# Shaping a minibinder against a 4Fe-4S binding protein

Target, a 4Fe-4S binding protein from Alphaproteobacteria: MSHTFVISNDCLVQAGITCMSCRDACPEEAISMQPRIGGPFLPVLHQSACTGCGACVAPCPADAIHAVKKEPADA

Starting design, a 94-residue minibinder: PPSPRELRDRRKARRHLRENREAFAYYSRVLNAPERPSDEEIDLIRADVRRNHREFRAHLRINGISPSVAAAARRRMDRMAAAMLRRVEAARRR

Here is the predicted structure of the unmutated complex.
């Protein structure tokens, strides 16, 4: 069973604090920083590019990154 | 030929520049939309550009980017941010 990750609303960026720790940690560059208006870049995890390695989890200062089952390509 | 460390630093800086270039393209699409954004939204974009500029420079320092790579990246970001702020002010006057 393969797995991937989600970034929860506990992420410091949701509180207006600049943080890129997960993006910097991902060896597959599966996490990008998406611009928004009125706040710091949001980290976005692209599950299709994620290998499930978990490198992003430990660096997160808010422990906002959690494992989930990878969804099938089609239902 | 550049050292392995310099190549890593160039890669990191280039990625950050790309993220900001994409952000500024997004802001430009909002500013040029058929319906003019509100003055509040334009003011938020200005603040975002200034924060992104400030945070770009901080990130180079925190990641220990070599001085020569950092200086080149800062010059590029300074030019991009200045150009974006001019577009913001032009939109604010419309």
């Amino acid at each position: 069973m393969s797995h991937t990750f989600v970034i929860s609303n506990d992420c410091l960026v949701q509180a207006g604090i600049t943080c890129m720790s997960c993006r910097d940690a991902c060896p597959e560059e599966a996490i990008s920083m998406q611009p928004r208006i009125g706040g710091p870049f949001l980290p976005v995890l692209h599950q299709s590019a994620c290998t499930g390695c978990g490198a992003c989890v430990a660096p997160c200062p808010a422990d906002a990154i959690h494992a989930v089952k990878k969804e099938p390509a089609d239902a | 030929p550049p050292s392995p460390r310099e190549l890593r630093d160039r890669r990191k800086a280039r990625r950050h520049l790309r993220e900001n270039r994409e952000a500024f393209a997004y802001y430009s699409r909002v500013l040029n939309a058929p319906e003019r954004p509100s003055d509040e939204e334009i003011d938020l974009i200005r603040a975002d550009v200034r924060r992104n500029h400030r945070e770009f420079r901080a990130h180079l320092r925190i990641n220990g980017i070599s001085p020569s790579v950092a200086a080149a990246a800062r010059r590029r970001m300074d030019r991009m941010a200045a150009a974006m702020l001019r577009r913001v002010e032009a939109a604010r006057r419309r």

The site combines a helical patch around the target's Arg23 and Asp24 with two loop stretches, one holding Thr18 and Met20, the other running from Pro35 to Phe41. The binder meets it with helices 1 and 2. All structures and outcomes here are computed, and none has been measured.

## Helix 1 and the Pro35–Phe41 loop

Round 1 tries Asn20→His, which scores level with the starting design. Both side chains rest against the target's Phe41 from helix 1, and the ring finds no new partner. Asn20 stays.

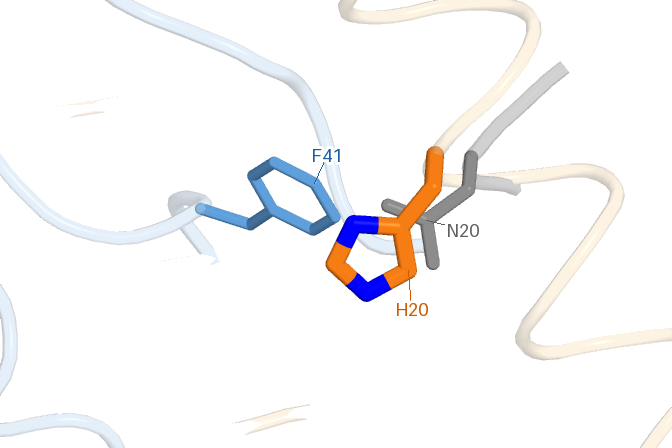
Asn20→His beside the target's Phe41, with the old side chain gray, the new one orange and target residues blue. These views use one predicted model apiece and draw its polar contacts as dashes; some don't hold up in repeat predictions, and the text doesn't count them.

In round 2, Tyr26→Phe makes no appreciable computed difference and is set aside. The helix 1 ring still covers the target's Pro35, Arg36 and Ile37, so the hydroxyl seems dispensable. Elsewhere, the binder's His59 leaves the target's Met20.

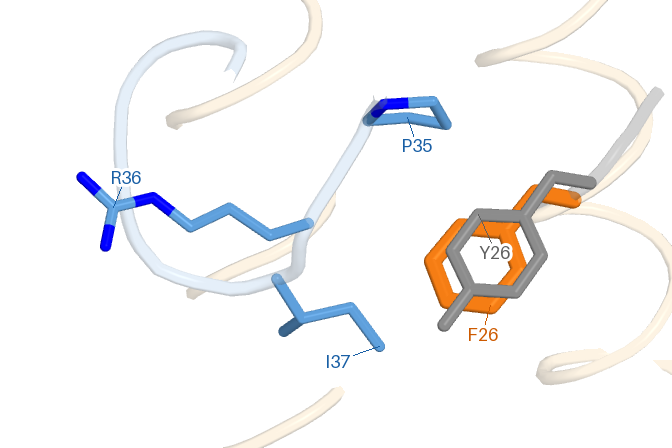
Tyr26→Phe with the target's Pro35, Arg36 and Ile37.

Round 3 combines Tyr26→Trp and Tyr27→Glu, and underperforms in silico. The variant has no reliable placement on the target. Tyr27 normally lies against the target's Ile37 and hydrogen-bonds to the Arg36 backbone. A charge beside that hydrophobic side chain could be costly, as could extra bulk at position 26. Both tyrosines remain.

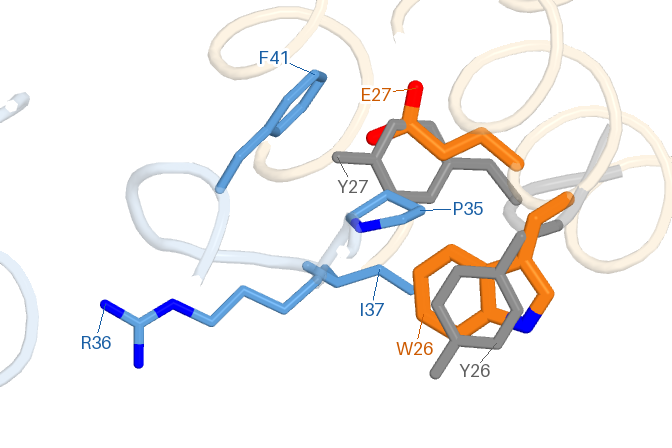
Tyr26→Trp and Tyr27→Glu with the target's Pro35, Arg36, Ile37 and Phe41.

Tyr27→Asp with Arg51→Lys, in round 4, scores far below the best design so far and is discarded. The binding mode is again uncertain. On helix 2, Arg51 hydrogen-bonds to the target's Gly39 backbone and leans on Pro40. Lysine keeps the charge but lacks arginine's flat, hydrogen-bonding head, while aspartate removes the ring at 27. Either change could be responsible.

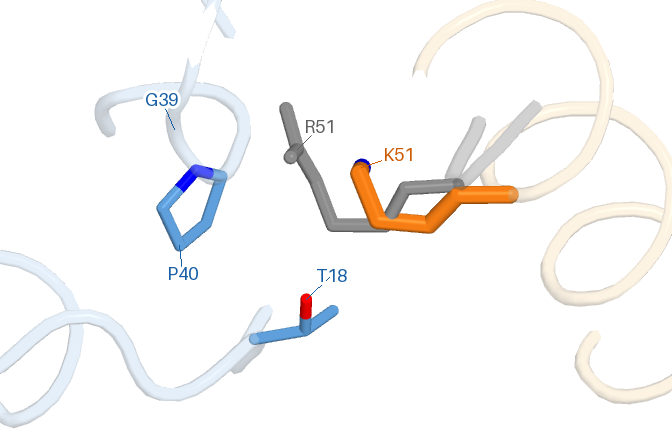
Arg51→Lys with the target's Thr18, Gly39 and Pro40.

## The charged patch around Arg23

Round 5 pairs Arg15→Ile with His59→Ala, and the prediction hardly moves. Arg15, on helix 1, touches the target's Glu29 and hydrogen-bonds to the Ile31 backbone, but sits close to the like-charged Arg23. Isoleucine only grazes this patch. Alanine on helix 2 gives up His59's contact with the target's Met20 and its hydrogen bond to Asp24. Relief of repulsion may offset these losses, or the contacts may matter little. Neither replacement is kept.

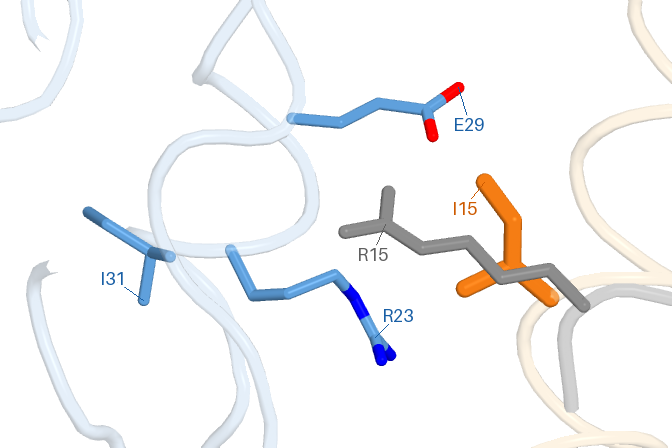
Arg15→Ile with the target's Arg23, Glu29 and Ile31.

Round 6, Glu19→Asp with Tyr26→Lys, also scores on a par with the best design so far, which stands. The shorter acid on helix 1 preserves the salt bridge to the target's Arg23 and the contact with Met33, and adds Phe41. Lysine still reaches the target's Pro35 and Ile37, perhaps because its aliphatic stem partly stands in for the ring. The binder's Arg15 and Tyr27 lose their hydrogen bonds to the target backbone.

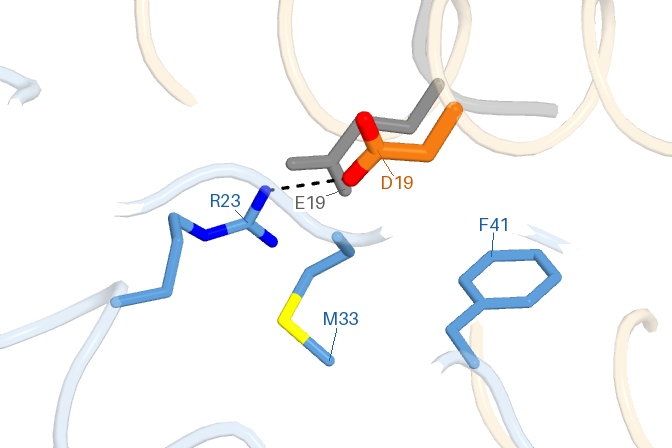
Glu19→Asp with the target's Arg23, Met33 and Phe41.

In round 7, Arg15→Tyr with Ile45→Lys is computed to be strongly unfavorable and is dropped. No dependable pose emerges. Ile45, on helix 2, helps enclose the target's Ile37, where a charge would plausibly fit poorly, but the tyrosine's share of the effect is unknown.

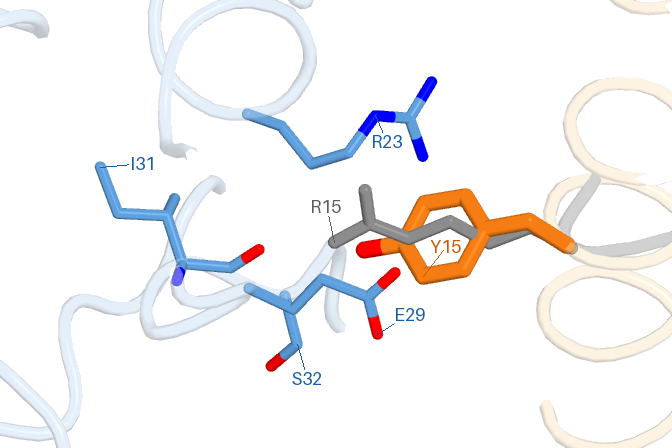
Arg15→Tyr laid onto the earlier design's pose, with the target's Arg23, Glu29, Ile31 and Ser32.

Round 8 introduces Arg15→Asp and Glu19→Arg, which together outperform the starting design in silico and are carried forward. The binder shifts on the target. Asp15 has no lasting contact, while Arg19 trades the target's Arg23 and Met33 for packing on Met20 and a salt bridge to Asp24.

Unchanged residues take on new roles too. The binder's Glu22 now pairs with the target's Arg23, and its Arg18 with Asp24, although Arg18 also lies near Arg23. The binder's His16, Asn20 and Ala23 lose contact with the target's Met20, Phe41 and Pro35, respectively. Better charge matching may explain the gain, but neither replacement can be credited alone.

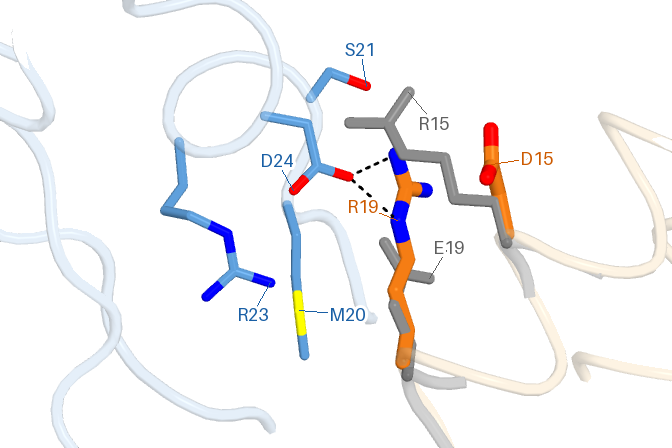
Glu19→Arg and Arg15→Asp, with the old binder laid onto the new pose, beside the target's Met20, Ser21, Arg23 and Asp24.

## The middle of helix 1

Round 9 makes Ala23→Gly, which is expected to reduce affinity sharply. The alanine's methyl group sits against the target's Phe41, and without it the complex cannot be placed with confidence. Glycine removes that packing and tends to destabilize helices, and both effects may contribute. Ala23 stays.

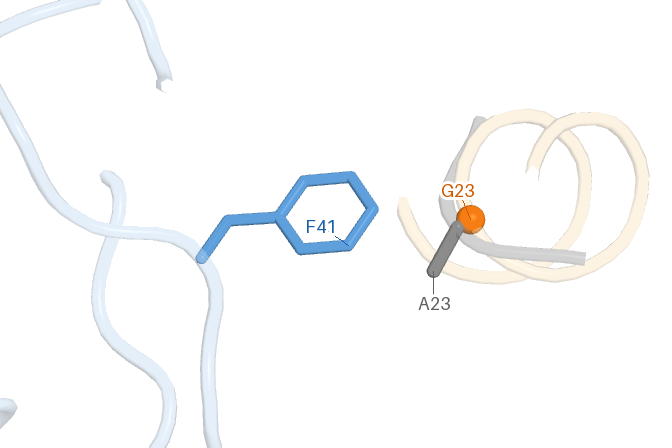
Ala23→Gly laid onto the earlier design's pose, beside the target's Phe41.

Round 10 returns to Asn20→His, which now scores above the best design so far and is adopted. In the shifted pose, asparagine has no consistent partner, whereas histidine brushes the target's Thr18. So light a contact hardly explains the gain. The comparison with round 1 shows that a replacement's value can depend on the surrounding design.

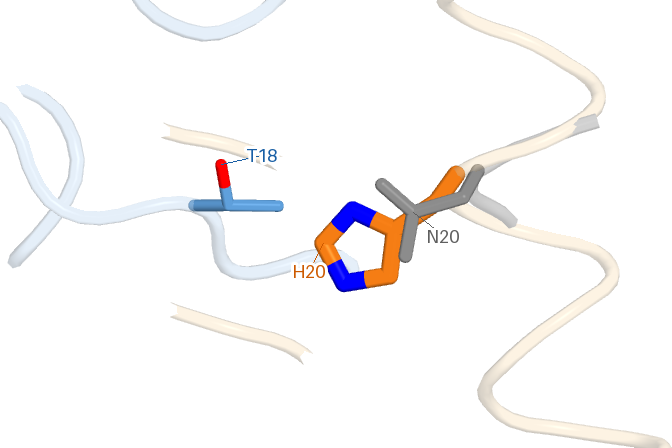
Asn20→His beside the target's Thr18.

## Helix 2 and the Gly38–Gly39 backbone

Leu44→Val with Arg51→Val, in round 11, underperforms by a wide margin in silico and is rejected. Position 44 moves from the target's Gly38 to Ile37. Arg51 had been linking both target loops, hydrogen-bonding to Thr18 and the Gly39 backbone while packing on Pro40, and valine barely reaches Thr18. The binder's Asp48 also loses its hydrogen bond to Gly39. Disruption of this network is a likely cause, though the two valines are not tested separately.

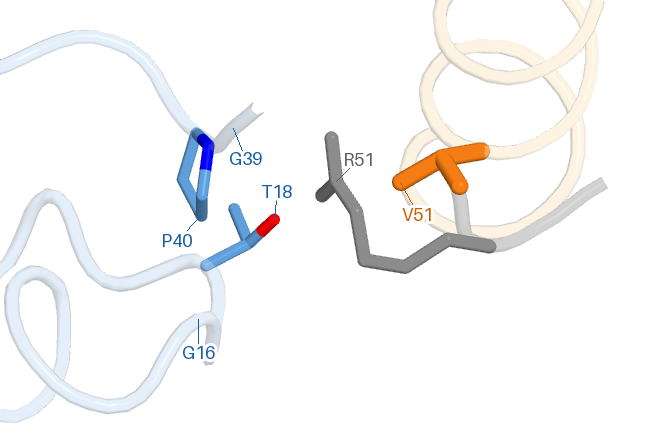
Arg51→Val with the target's Gly16, Thr18, Gly39 and Pro40.

Round 12 tests Asp48→Ser alone, and it scores far below the best design so far. Aspartate hydrogen-bonds to the backbone of the target's Gly38 and Gly39, while serine merely skims Ile37. Glycines leave their backbone NH groups accessible, which suits a carboxylate. The binder's Arg51 also loses its bond to Thr18 and its packing on Pro40, suggesting that the two helix 2 residues support each other. Asp48 is retained.

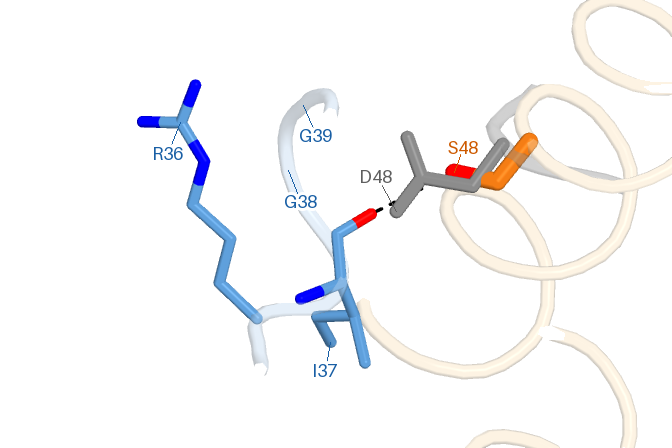
Asp48→Ser with the target's Arg36, Ile37, Gly38 and Gly39.

## Helix 1 against Met20, Arg23 and Asp24

In round 13, Glu22→Gln is computed to be highly unfavorable, so glutamate stays. Its salt bridge to the target's Arg23 disappears, and glutamine finds no stable contact. Because the two side chains are nearly the same size, the charge is probably what matters.

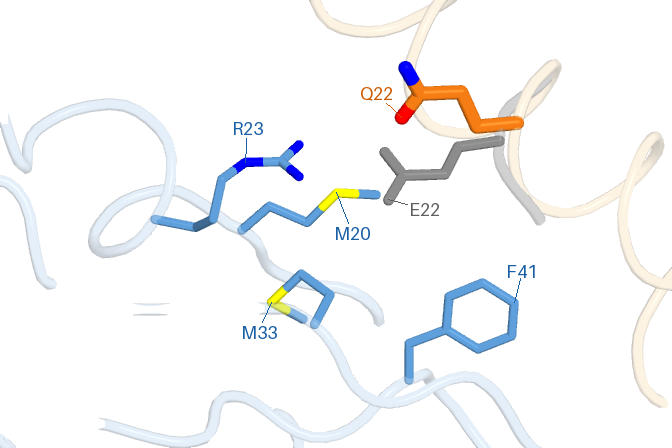
Glu22→Gln with the target's Met20, Arg23, Met33 and Phe41.

Arg19→Trp, in round 14, is expected to enhance affinity and joins the best design so far. Arginine offered contact with the target's Met20 and a salt bridge to Asp24. Tryptophan spreads across the target's Thr18, Cys19, Met20 and Ser21 and still hydrogen-bonds to Asp24. The indole seems to suit this spot by combining a broad packing surface with an NH donor. The binder's Glu22 also gains contact with Met20, while its Leu44 leaves Gly38.

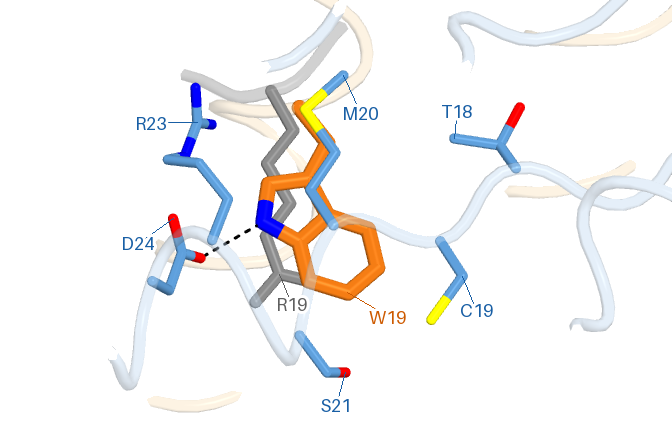
Arg19→Trp with the target's Thr18, Cys19, Met20, Ser21, Arg23 and Asp24.

Round 15 restores the starting residue with Trp19→Glu, which scores far lower and is not kept. Glutamate forms a salt bridge to the target's Arg23 but surrenders the indole's packing and its bond to Asp24. The binder's Glu22 loses the target's Met20, and its Glu55 loses a hydrogen bond to the Thr18 backbone. A salt bridge apparently cannot make up for all this.

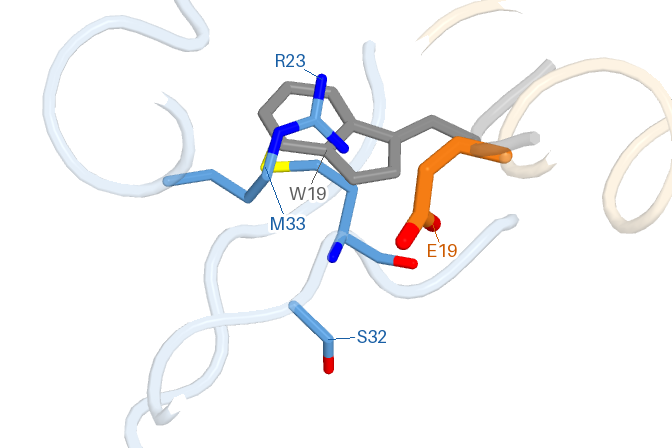
Trp19→Glu, with the old binder laid onto the new pose, beside the target's Arg23, Ser32 and Met33.

Round 16 tries Glu22→His, which is predicted to reduce affinity greatly, and Glu22 remains. Histidine abandons the target's Met20 and Arg23 for a faint contact with Phe41. The binder's Trp19 also slips from the target's Thr18, Cys19 and Ser21 toward Met33 and Phe41. As with glutamine, the missing negative charge is a likely cause, and the salt bridge may also help keep helix 1 in register.

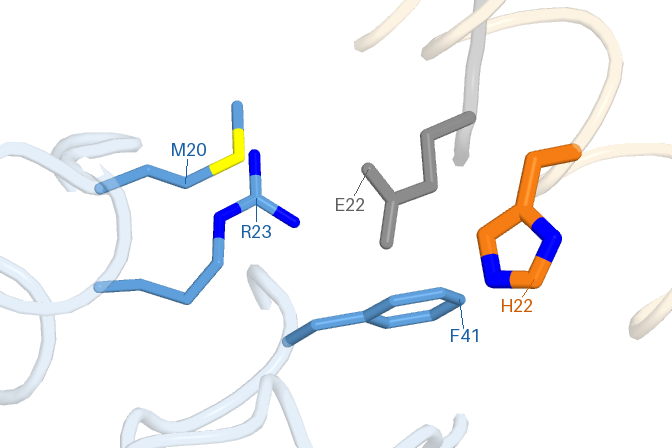
Glu22→His with the target's Met20, Arg23 and Phe41.

## The whole interface

The best design overall comes from round 14: PPSPRELRDRRKARDHLRWHREAFAYYSRVLNAPERPSDEEIDLIRADVRRNHREFRAHLRINGISPSVAAAARRRMDRMAAAMLRRVEAARRR

It carries Arg15→Asp, Glu19→Trp and Asn20→His, scores far above the starting design, and has a confidently predicted interface.

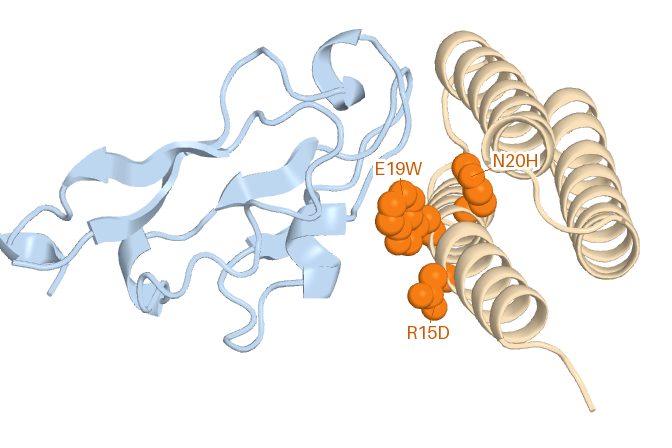
The final complex, with the target pale blue, the binder pale orange and side chains that differ from the start as orange spheres.

On helix 1, the predictions favor tryptophan at 19, covering the target's Thr18–Ser21 stretch and hydrogen-bonding to Asp24, and glutamate at 22, facing Arg23. The binder's Arg18 also pairs with Asp24, though it is never varied. Alanine at 23 packs on the target's Phe41, and histidine at 20 helps in the shifted pose for unclear reasons.

On helix 2, they favor Asp48 and Arg51 against the target's Gly38–Pro40 segment, with Arg51 and Glu55 hydrogen-bonding to Thr18. The target's Ile37 is surrounded by the binder's Tyr26, Tyr27, Leu44 and Ile45, and position 26 tolerates some variation in the starting design.

The predictions disfavor glycine at 23, serine at 48, an uncharged residue at 22 and a return to glutamate at 19. They also caution against charges at 27 or 45 and against replacing Arg51, although that evidence comes only from paired replacements.